# Nanobody variants against a Streptosporangiales CBS domain-containing protein

The target is a CBS domain-containing protein from Streptosporangiales.

Target sequence: MMRITVHDVMTKLVVAVGQDMPFKEVARVLVTHGISAVPVVDAAGRVVGVVSEGDLMRKEEFREQYHGESYRPSLRARLRRKVTMQDEDGGAKAAADTAAGLMTAPAVTVAPHASTVRAARMMDEYGVKRLIVVDEEGRLEGVVSRRDLLRAYLRDDEETRRLVVAGIPAQDRWNDRDGILVEVHDGIVTLSGYTDRRSQAQAAVHAAENLDGVVDVREDLLWRRDDVFELPFLDRP

Starting nanobody, numbered sequentially rather than by an antibody scheme: QLQLVESGGGLVQAGGSMRLSCAASRNIQYSALGWHRQAPGKQRELVAKISGLGTNYADSVKGRFTISRDNTKNTVYLQMNSLKVEDTAVYYCAASNAWGDSTYWGQGTQVTVSS

Predicted starting complex, target first:
């Protein structure tokens, strides 16, 4: 069965920073790309943590002195000012001032072949809205968010129709005169037309019911021969 | 969701020591953790943080305070030595996930340093 995986829904073009990158450069990456957090990687490209605006802000609060002021500029404005004052920060490069010293570690990671259900459970268990997707070597492949997982169930009707048709043997597919016609509206699959045997109609309904993104299946099929035997003592309310 | 409960505060003489604890209701292995304090009439300030490989301290507490964590007990600690009257404040534990999506706060614990 084709099950939707993390790879199918993840974001693949992900900005990351090296673990030795200095504070100022990490801040520049966040500001320049308009993002609030980035994965941190080692020299081999393995994910070792995540550094966020919050991590940088806590560092900034330790270094910056406030003299009773009630006004605080936005985090981005404060970081932008820090980035542009290069001469003042030129000597502030210590181990604690790198991505490795600032990051939250270890990162919560998931394999690209993991199911979306497993990814959702991990997000709940660890209290995160995103997971870093890594290969068998721990190297960054992408990021998957809770919103990405929900989009697995919002496939458009045409994609759903194609998947249902692919599950029908070629000789049973609609040919403008005969066979199984597949229509999809808002995730509701309607199967209509004719099959040779009742078991073929039942198989098409079962295949459609097992696809991700199908809300309901409505059967409007006629069969030429009833090859299905039903045991009356198993029929229950 | 994440609940944080501070303990260990109270009254202490100047020059004394005190250890604060913050118990978390679930796993903090993947969290950024910190201690903040708020003296009467002042804004809340970050005192110490622990995340990844690094710890950081406010200049006013360097050499006197140590933050640590025990992931098996889901607990973060603040060891406070050589306490000064100026350290008198309500101390708050804070935790956030690595992405900065949410920050959770404890109810705070009072630390009073008498001269």
């Amino acid at each position: 069965m084709m099950r939707i995986t993390v790879h199918d829904v993840m974001t693949k073009l992900v900005v990351a920073v090296g673990q030795d990158m200095p504070f100022k450069e990490v801040a520049r990456v966040l500001v320049t790309h308009g993002i609030s957090a980035v994965p941190v990687v080692d020299a081999a490209g393995r994910v070792v943590g995540v550094v966020s605006e919050g991590d940088l802000m806590r560092k900034e609060e330790f270094r910056e002195q406030y003299h009773g002021e009630s006004y605080r500029p936005s985090l981005r404005a404060r970081l932008r000012r820090k980035v542009t004052m290069q001469d003042e920060d030129g000597g502030a490069k210590a181990a604690a001032d790198t991505a490795a010293g600032l990051m939250t570690a270890p990162a919560v990671t998931v394999a690209p072949h993991a199911s979306t259900v497993r990814a959702a459970r991990m997000m709940d268990e660890y209290g995160v809205k995103r997971l870093i997707v890594v290969d068998e070597e721990g190297r960054l492949e992408g990021v998957v968010s809770r919103r990405d997982l929900l989009r697995a169930y919002l496939r458009d009707d045409e994609e759903t129709r194609r998947l249902v048709v692919a599950g029908i043997p070629a000789q049973d597919r609609w040919n403008d005169r005969d066979g199984i016609l597949v229509e999809v509206h808002d995730g509701i699959v309607t199967l209509s037309g004719y099959t040779d045997r009742r078991s073929q109609a039942q198989a098409a309904v079962h295949a459609a019911e097992n696809l991700d993104g199908v809300v309901d299946v409505r059967e409007d099929l006629l069969w030429r021969r009833d090859d299905v035997f039903e045991l009356p003592f198993l029929d229950r309310p | 969701q994440l609940q944080l409960v501070e303990s260990g505060g109270g009254l202490v003489q100047a020059g004394g020591s005190m250890r604060l604890s913050c118990a978390a209701s679930r796993n903090i292995q993947y969290s950024a953790l910190g201690w903040h304090r708020q003296a009467p009439g002042k804004q809340r300030e970050l005192v110490a943080k622990i995340s990844g490989l690094g710890t950081n301290y406010a200049d006013s507490v360097k050499g006197r305070f140590t933050i640590s964590r025990d992931n098996t007990k889901n607990t973060v600690y603040l060891q406070m030595n050589s306490l000064k009257v100026e350290d008198t404040a309500v101390y708050y534990c804070a935790a956030s996930n690595a992405w900065g999506d949410s920050t959770y706060w404890g109810q705070g614990t009072q630390v009073t340093v008498s001269s």

Every structure and every effect on binding described here comes from computation, not from experiment.

## Design 1: A32→T

Binder A32, in CDR1, rests against target T104. Replacing it with threonine is predicted to destabilize the complex relative to the starting design. The variant cannot be placed reliably on the target, so its contacts are unknown, but a branched side chain may be too bulky here.

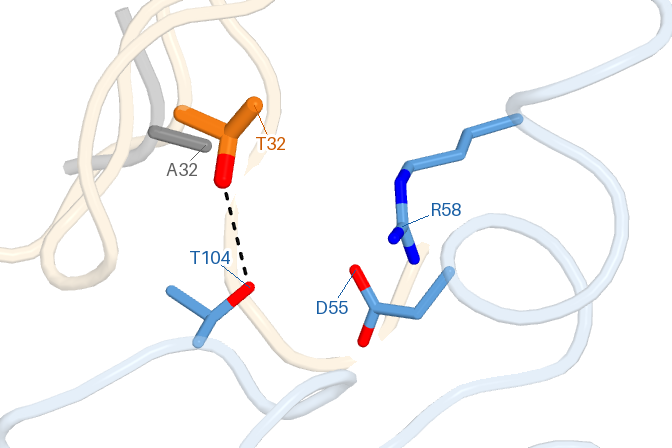
A32→T beside target D55, R58 and T104, with the old side chain in gray, the new one in orange and target residues in blue. Only one of the repeated predictions is pictured each time, with dashes for its possible hydrogen bonds; the text goes by what most predictions agree on, which may be fewer bonds.

## Design 2: Y30→Q

Binder Y30, also in CDR1, lies across target P106, A107, V108 and Y126. The glutamine variant is a poorer predicted binder than the starting design. Its binding geometry is uncertain, though this largely nonpolar patch probably suits a broad ring better than a flexible, polar amide.

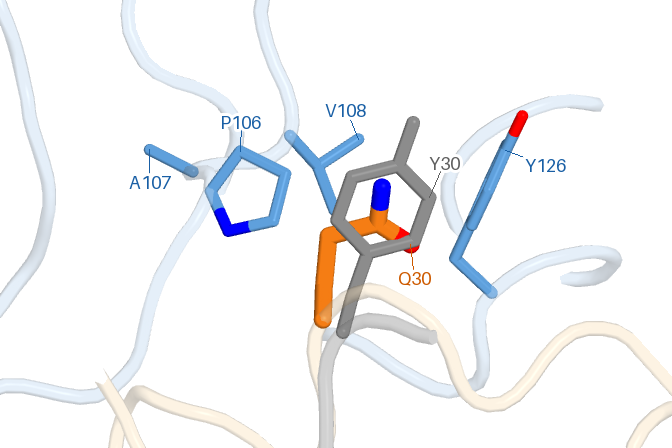
Y30→Q with target P106, A107, V108 and Y126.

## Design 3: G52→T

In CDR2, binder G52 forms a backbone-to-backbone hydrogen bond with target M103. With threonine here, predicted binding is reduced, and no dependable model of the complex results. Glycine lets two backbones approach closely, and an added side chain may hold them apart.

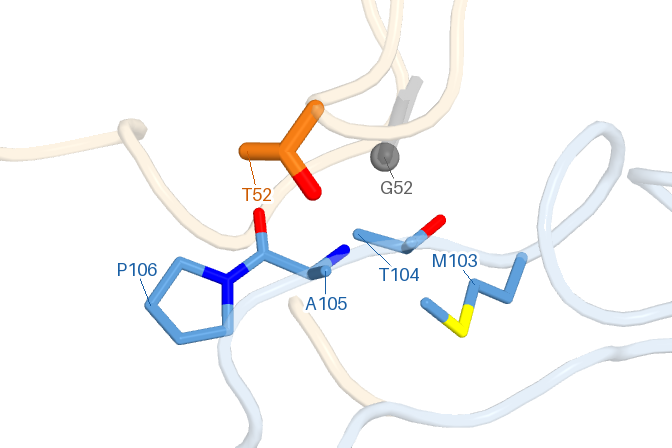
G52→T superimposed on the earlier design's pose, with target M103, T104, A105 and P106.

## Design 4: D101→N

Binder D101, in CDR3, contacts target K129 and forms a salt bridge with target R130. The substitution to asparagine is computed to be unfavorable, so the starting design remains the running best. The new contacts are unresolved. Asparagine keeps roughly the same shape without the charge, which suggests a loss of attraction to these basic residues.

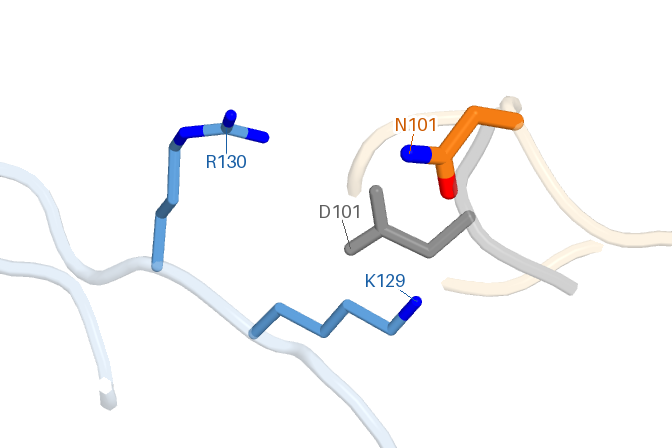
D101→N next to target K129 and R130.

## Design 5: Y57→R

Binder Y57, in CDR2, only grazes target F62. Arginine in its place is predicted to stabilize the complex, and this design becomes the running best. R57 makes similarly marginal contact with F62, while binder L53 gains a contact with target G101. These small differences do not clearly explain the gain.

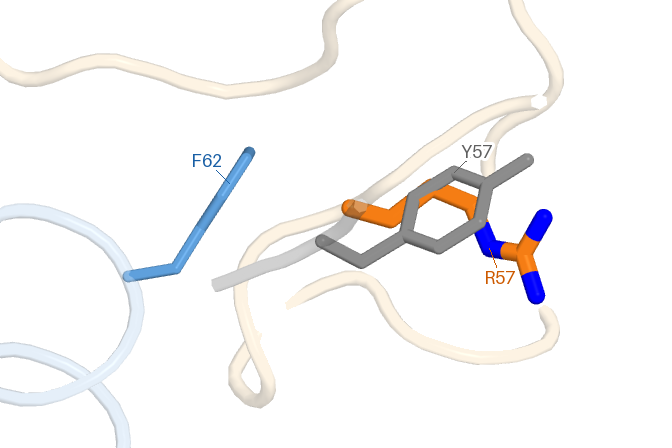
Y57→R near target F62.

## Design 6: W99→F

Binder W99, in CDR3, nestles among target A37, V50, V128, R130, I132 and V143 and hydrogen-bonds to the R130 backbone. Phenylalanine gives a poorer predicted binder than the running best. F99 still reaches A37, V50, R130 and I132, but loses V128, V143 and the hydrogen bond. The smaller ring probably underfills this mostly hydrophobic site, and it lacks tryptophan's NH donor.

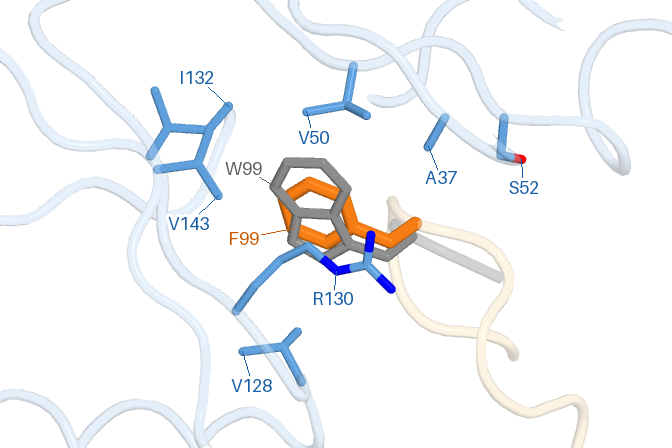
W99→F among target A37, V50, S52, V128, R130, I132 and V143.

## Design 7: Y30→F and G100→N

Binder Y30 covers target P106, A107, V108 and Y126, while binder G100, in CDR3, just brushes target S52. With phenylalanine and asparagine at these positions, predicted binding is greatly reduced. The model gives no trustworthy arrangement of the two proteins. The tyrosine hydroxyl may matter, or the loop may need glycine beside W99, but the effects cannot be separated.

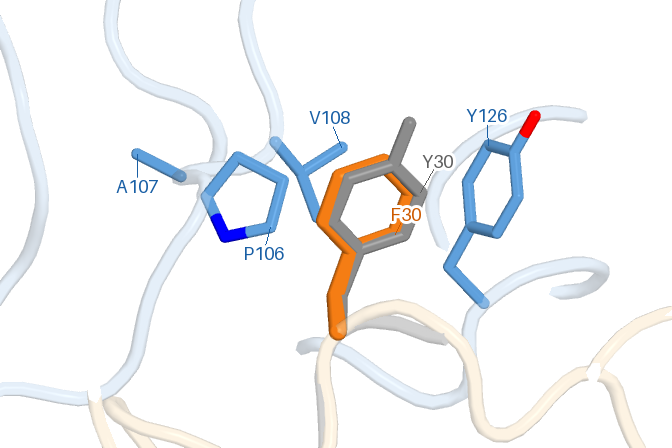
Y30→F with target P106, A107, V108 and Y126.

## Design 8: D101→N with R57 present

Asparagine again replaces binder D101, which touches target K129 and pairs with target R130, this time in the running best carrying R57. The substitution is predicted to destabilize the complex severely. Once more the bound position is uncertain. A second loss from the same change supports the inference that negative charge is useful here in these backgrounds.

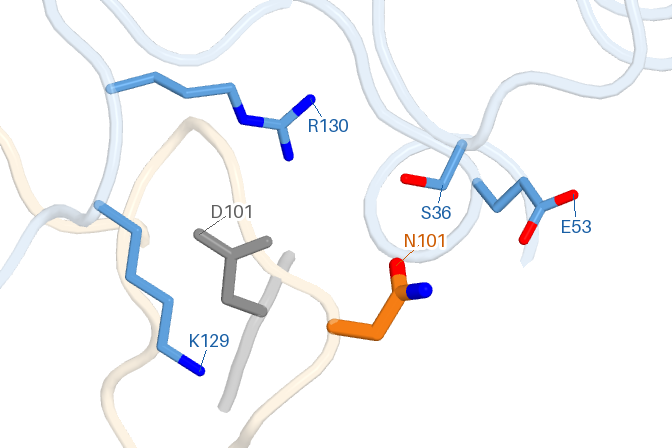
D101→N overlaid on the earlier design's pose, with target S36, E53, K129 and R130.

## Design 9: L53→R

Binder L53, in CDR2, sits against target A100 and G101. Arginine leaves predicted binding essentially unchanged and is not carried forward. R53 only skims target V48, A100 and M103, and binder K49 picks up a hydrogen bond to the target D55 backbone, also seen in the starting design. The leucine contacts may contribute little, or the changes may offset each other.

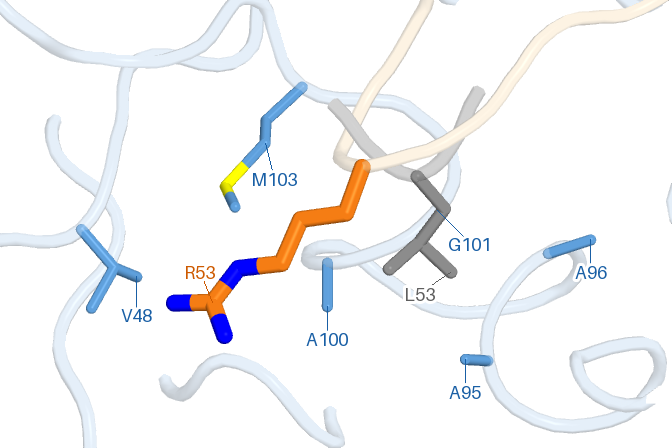
L53→R with target V48, A95, A96, A100, G101 and M103.

## Design 10: N56→D

Binder N56, in CDR2, leans on F62 in a target helix. With aspartate, predicted binding is improved, and the running best now carries both D56 and R57. D56 keeps the F62 contact and adds a salt bridge with target K59, the likely source of the gain, since charge is added with little change in shape. Elsewhere, binder L46 gains a backbone hydrogen bond to target E61, and binder L53 loses its contacts with target A100 and G101.

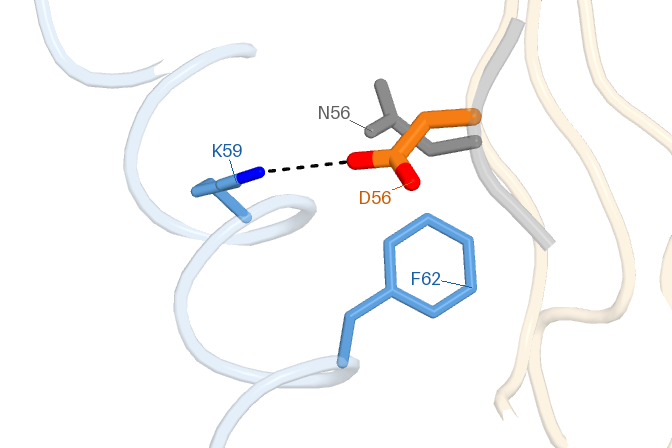
N56→D beside target K59 and F62.

## Design 11: G52→M

Methionine replaces binder G52, whose backbone hydrogen-bonds to that of target M103. The change is computed to be strongly unfavorable, and the variant has no reliable docked structure. Both branched threonine and flexible methionine fare poorly, so the position probably needs glycine's small size or its backbone freedom.

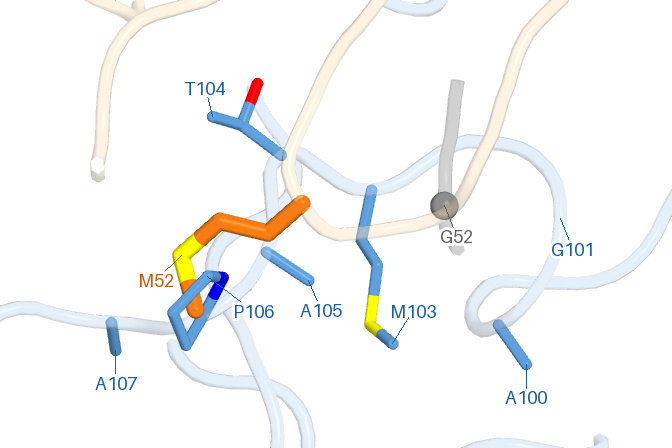
G52→M superimposed on the earlier design's pose, with target A100, G101 and M103 through A107.

## Design 12: W99→V and D101→E

Binder W99 fills the site formed by target A37, V50, V128, R130, I132 and V143, while binder D101 meets target K129 and R130. The variant with valine and glutamate is a far poorer predicted binder than the running best. Its contacts cannot be assigned with confidence. Valine plausibly leaves much of the site empty, in line with design 6, but the longer glutamate could also contribute.

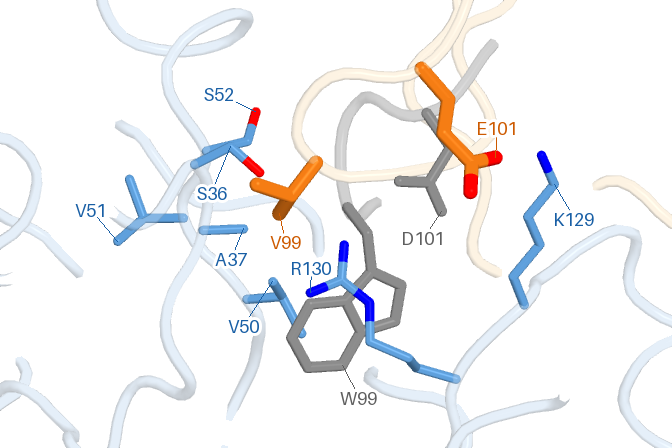
W99→V and D101→E overlaid on the earlier design's pose, with target S36, A37, V50, V51, S52, K129 and R130.

## Design 13: A32→H

Histidine takes the place of binder A32, which contacts target T104. Predicted binding is reduced, so alanine stays. H32 touches T104 and also contacts and hydrogen-bonds to target R58. However, binder K49 loses its contact with R58, along with the close approach of their like charges, and binder L46 loses a backbone hydrogen bond to target Q65. Together with the threonine result, this suggests that extra bulk disturbs the surrounding fit, even when it adds a hydrogen bond.

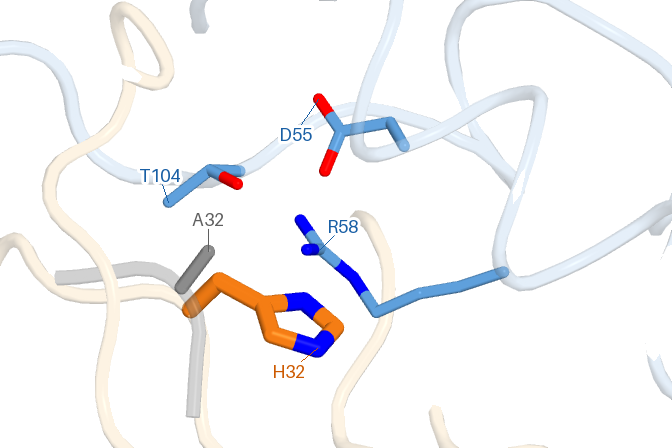
A32→H with target D55, R58 and T104.

## Design 14: K49→N and A98→H

Binder K49, in CDR2, hydrogen-bonds to the target D55 backbone and lies against target R58 and F62, with its positive charge near that of R58. Binder A98, in CDR3, contacts target V50 and T104. Together, the two substitutions are predicted to stabilize the complex, and both are kept.

N49 retains only the F62 contact. H98 keeps V50 and T104, reaches target A107 and hydrogen-bonds to the target V108 backbone. Relief of charge repulsion, the added histidine contacts or both may explain the gain. It comes even though binder D101 loses its contact with target K129 and its salt bridge with target R130.

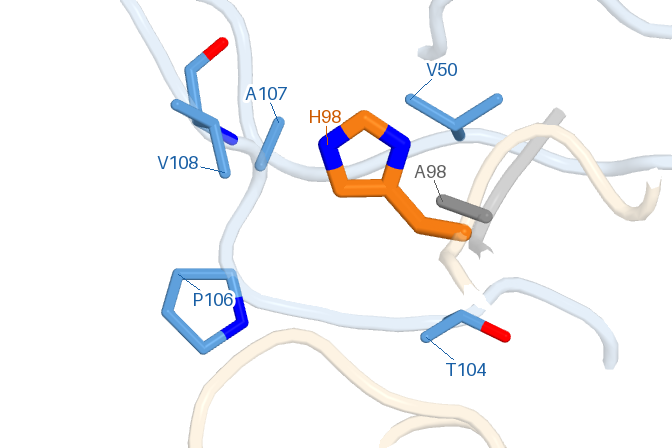
A98→H among target V50, T104, P106, A107 and V108.

## The best design overall

Design 14 carries K49→N, N56→D, Y57→R and A98→H. It is a far better predicted binder than the starting design, and its interface is modelled with confidence.

Final sequence: QLQLVESGGGLVQAGGSMRLSCAASRNIQYSALGWHRQAPGKQRELVANISGLGTDRADSVKGRFTISRDNTKNTVYLQMNSLKVEDTAVYYCAASNHWGDSTYWGQGTQVTVSS

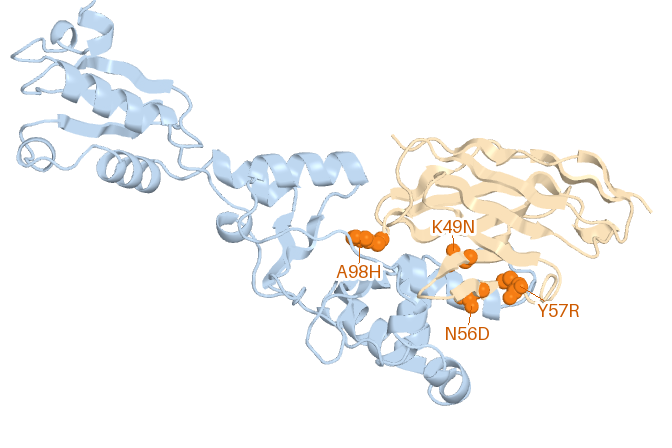
The whole final complex, with the target in pale blue, the binder in pale orange and side chains that differ from the start as orange spheres.

## What this target wants from a binder

The predictions favor large aromatic side chains on the target's nonpolar surfaces: binder W99 in the site around target V50, V128 and I132, and binder Y30 over target P106 to V108 and Y126. They favor small residues where the chains appear to fit closely, with binder A32 against target T104 and binder G52 against the target M103 backbone. Binder S51, N97 and H98 supply further hydrogen bonds to the target's backbone.

Near the target's basic residues, the predictions lean toward acidic or neutral partners. Binder D56 pairs with target K59, and aspartate is preferred to asparagine at binder position 101, although its salt bridge is absent from the final model. Neutral binder N49 is supported only in combination with H98, and binder R57 is favored without a clear structural reason.

The changes to avoid, by these predictions, are shrinking binder W99, trading the Y30 ring for a polar amide, enlarging A32 or G52, and removing the charge of D101.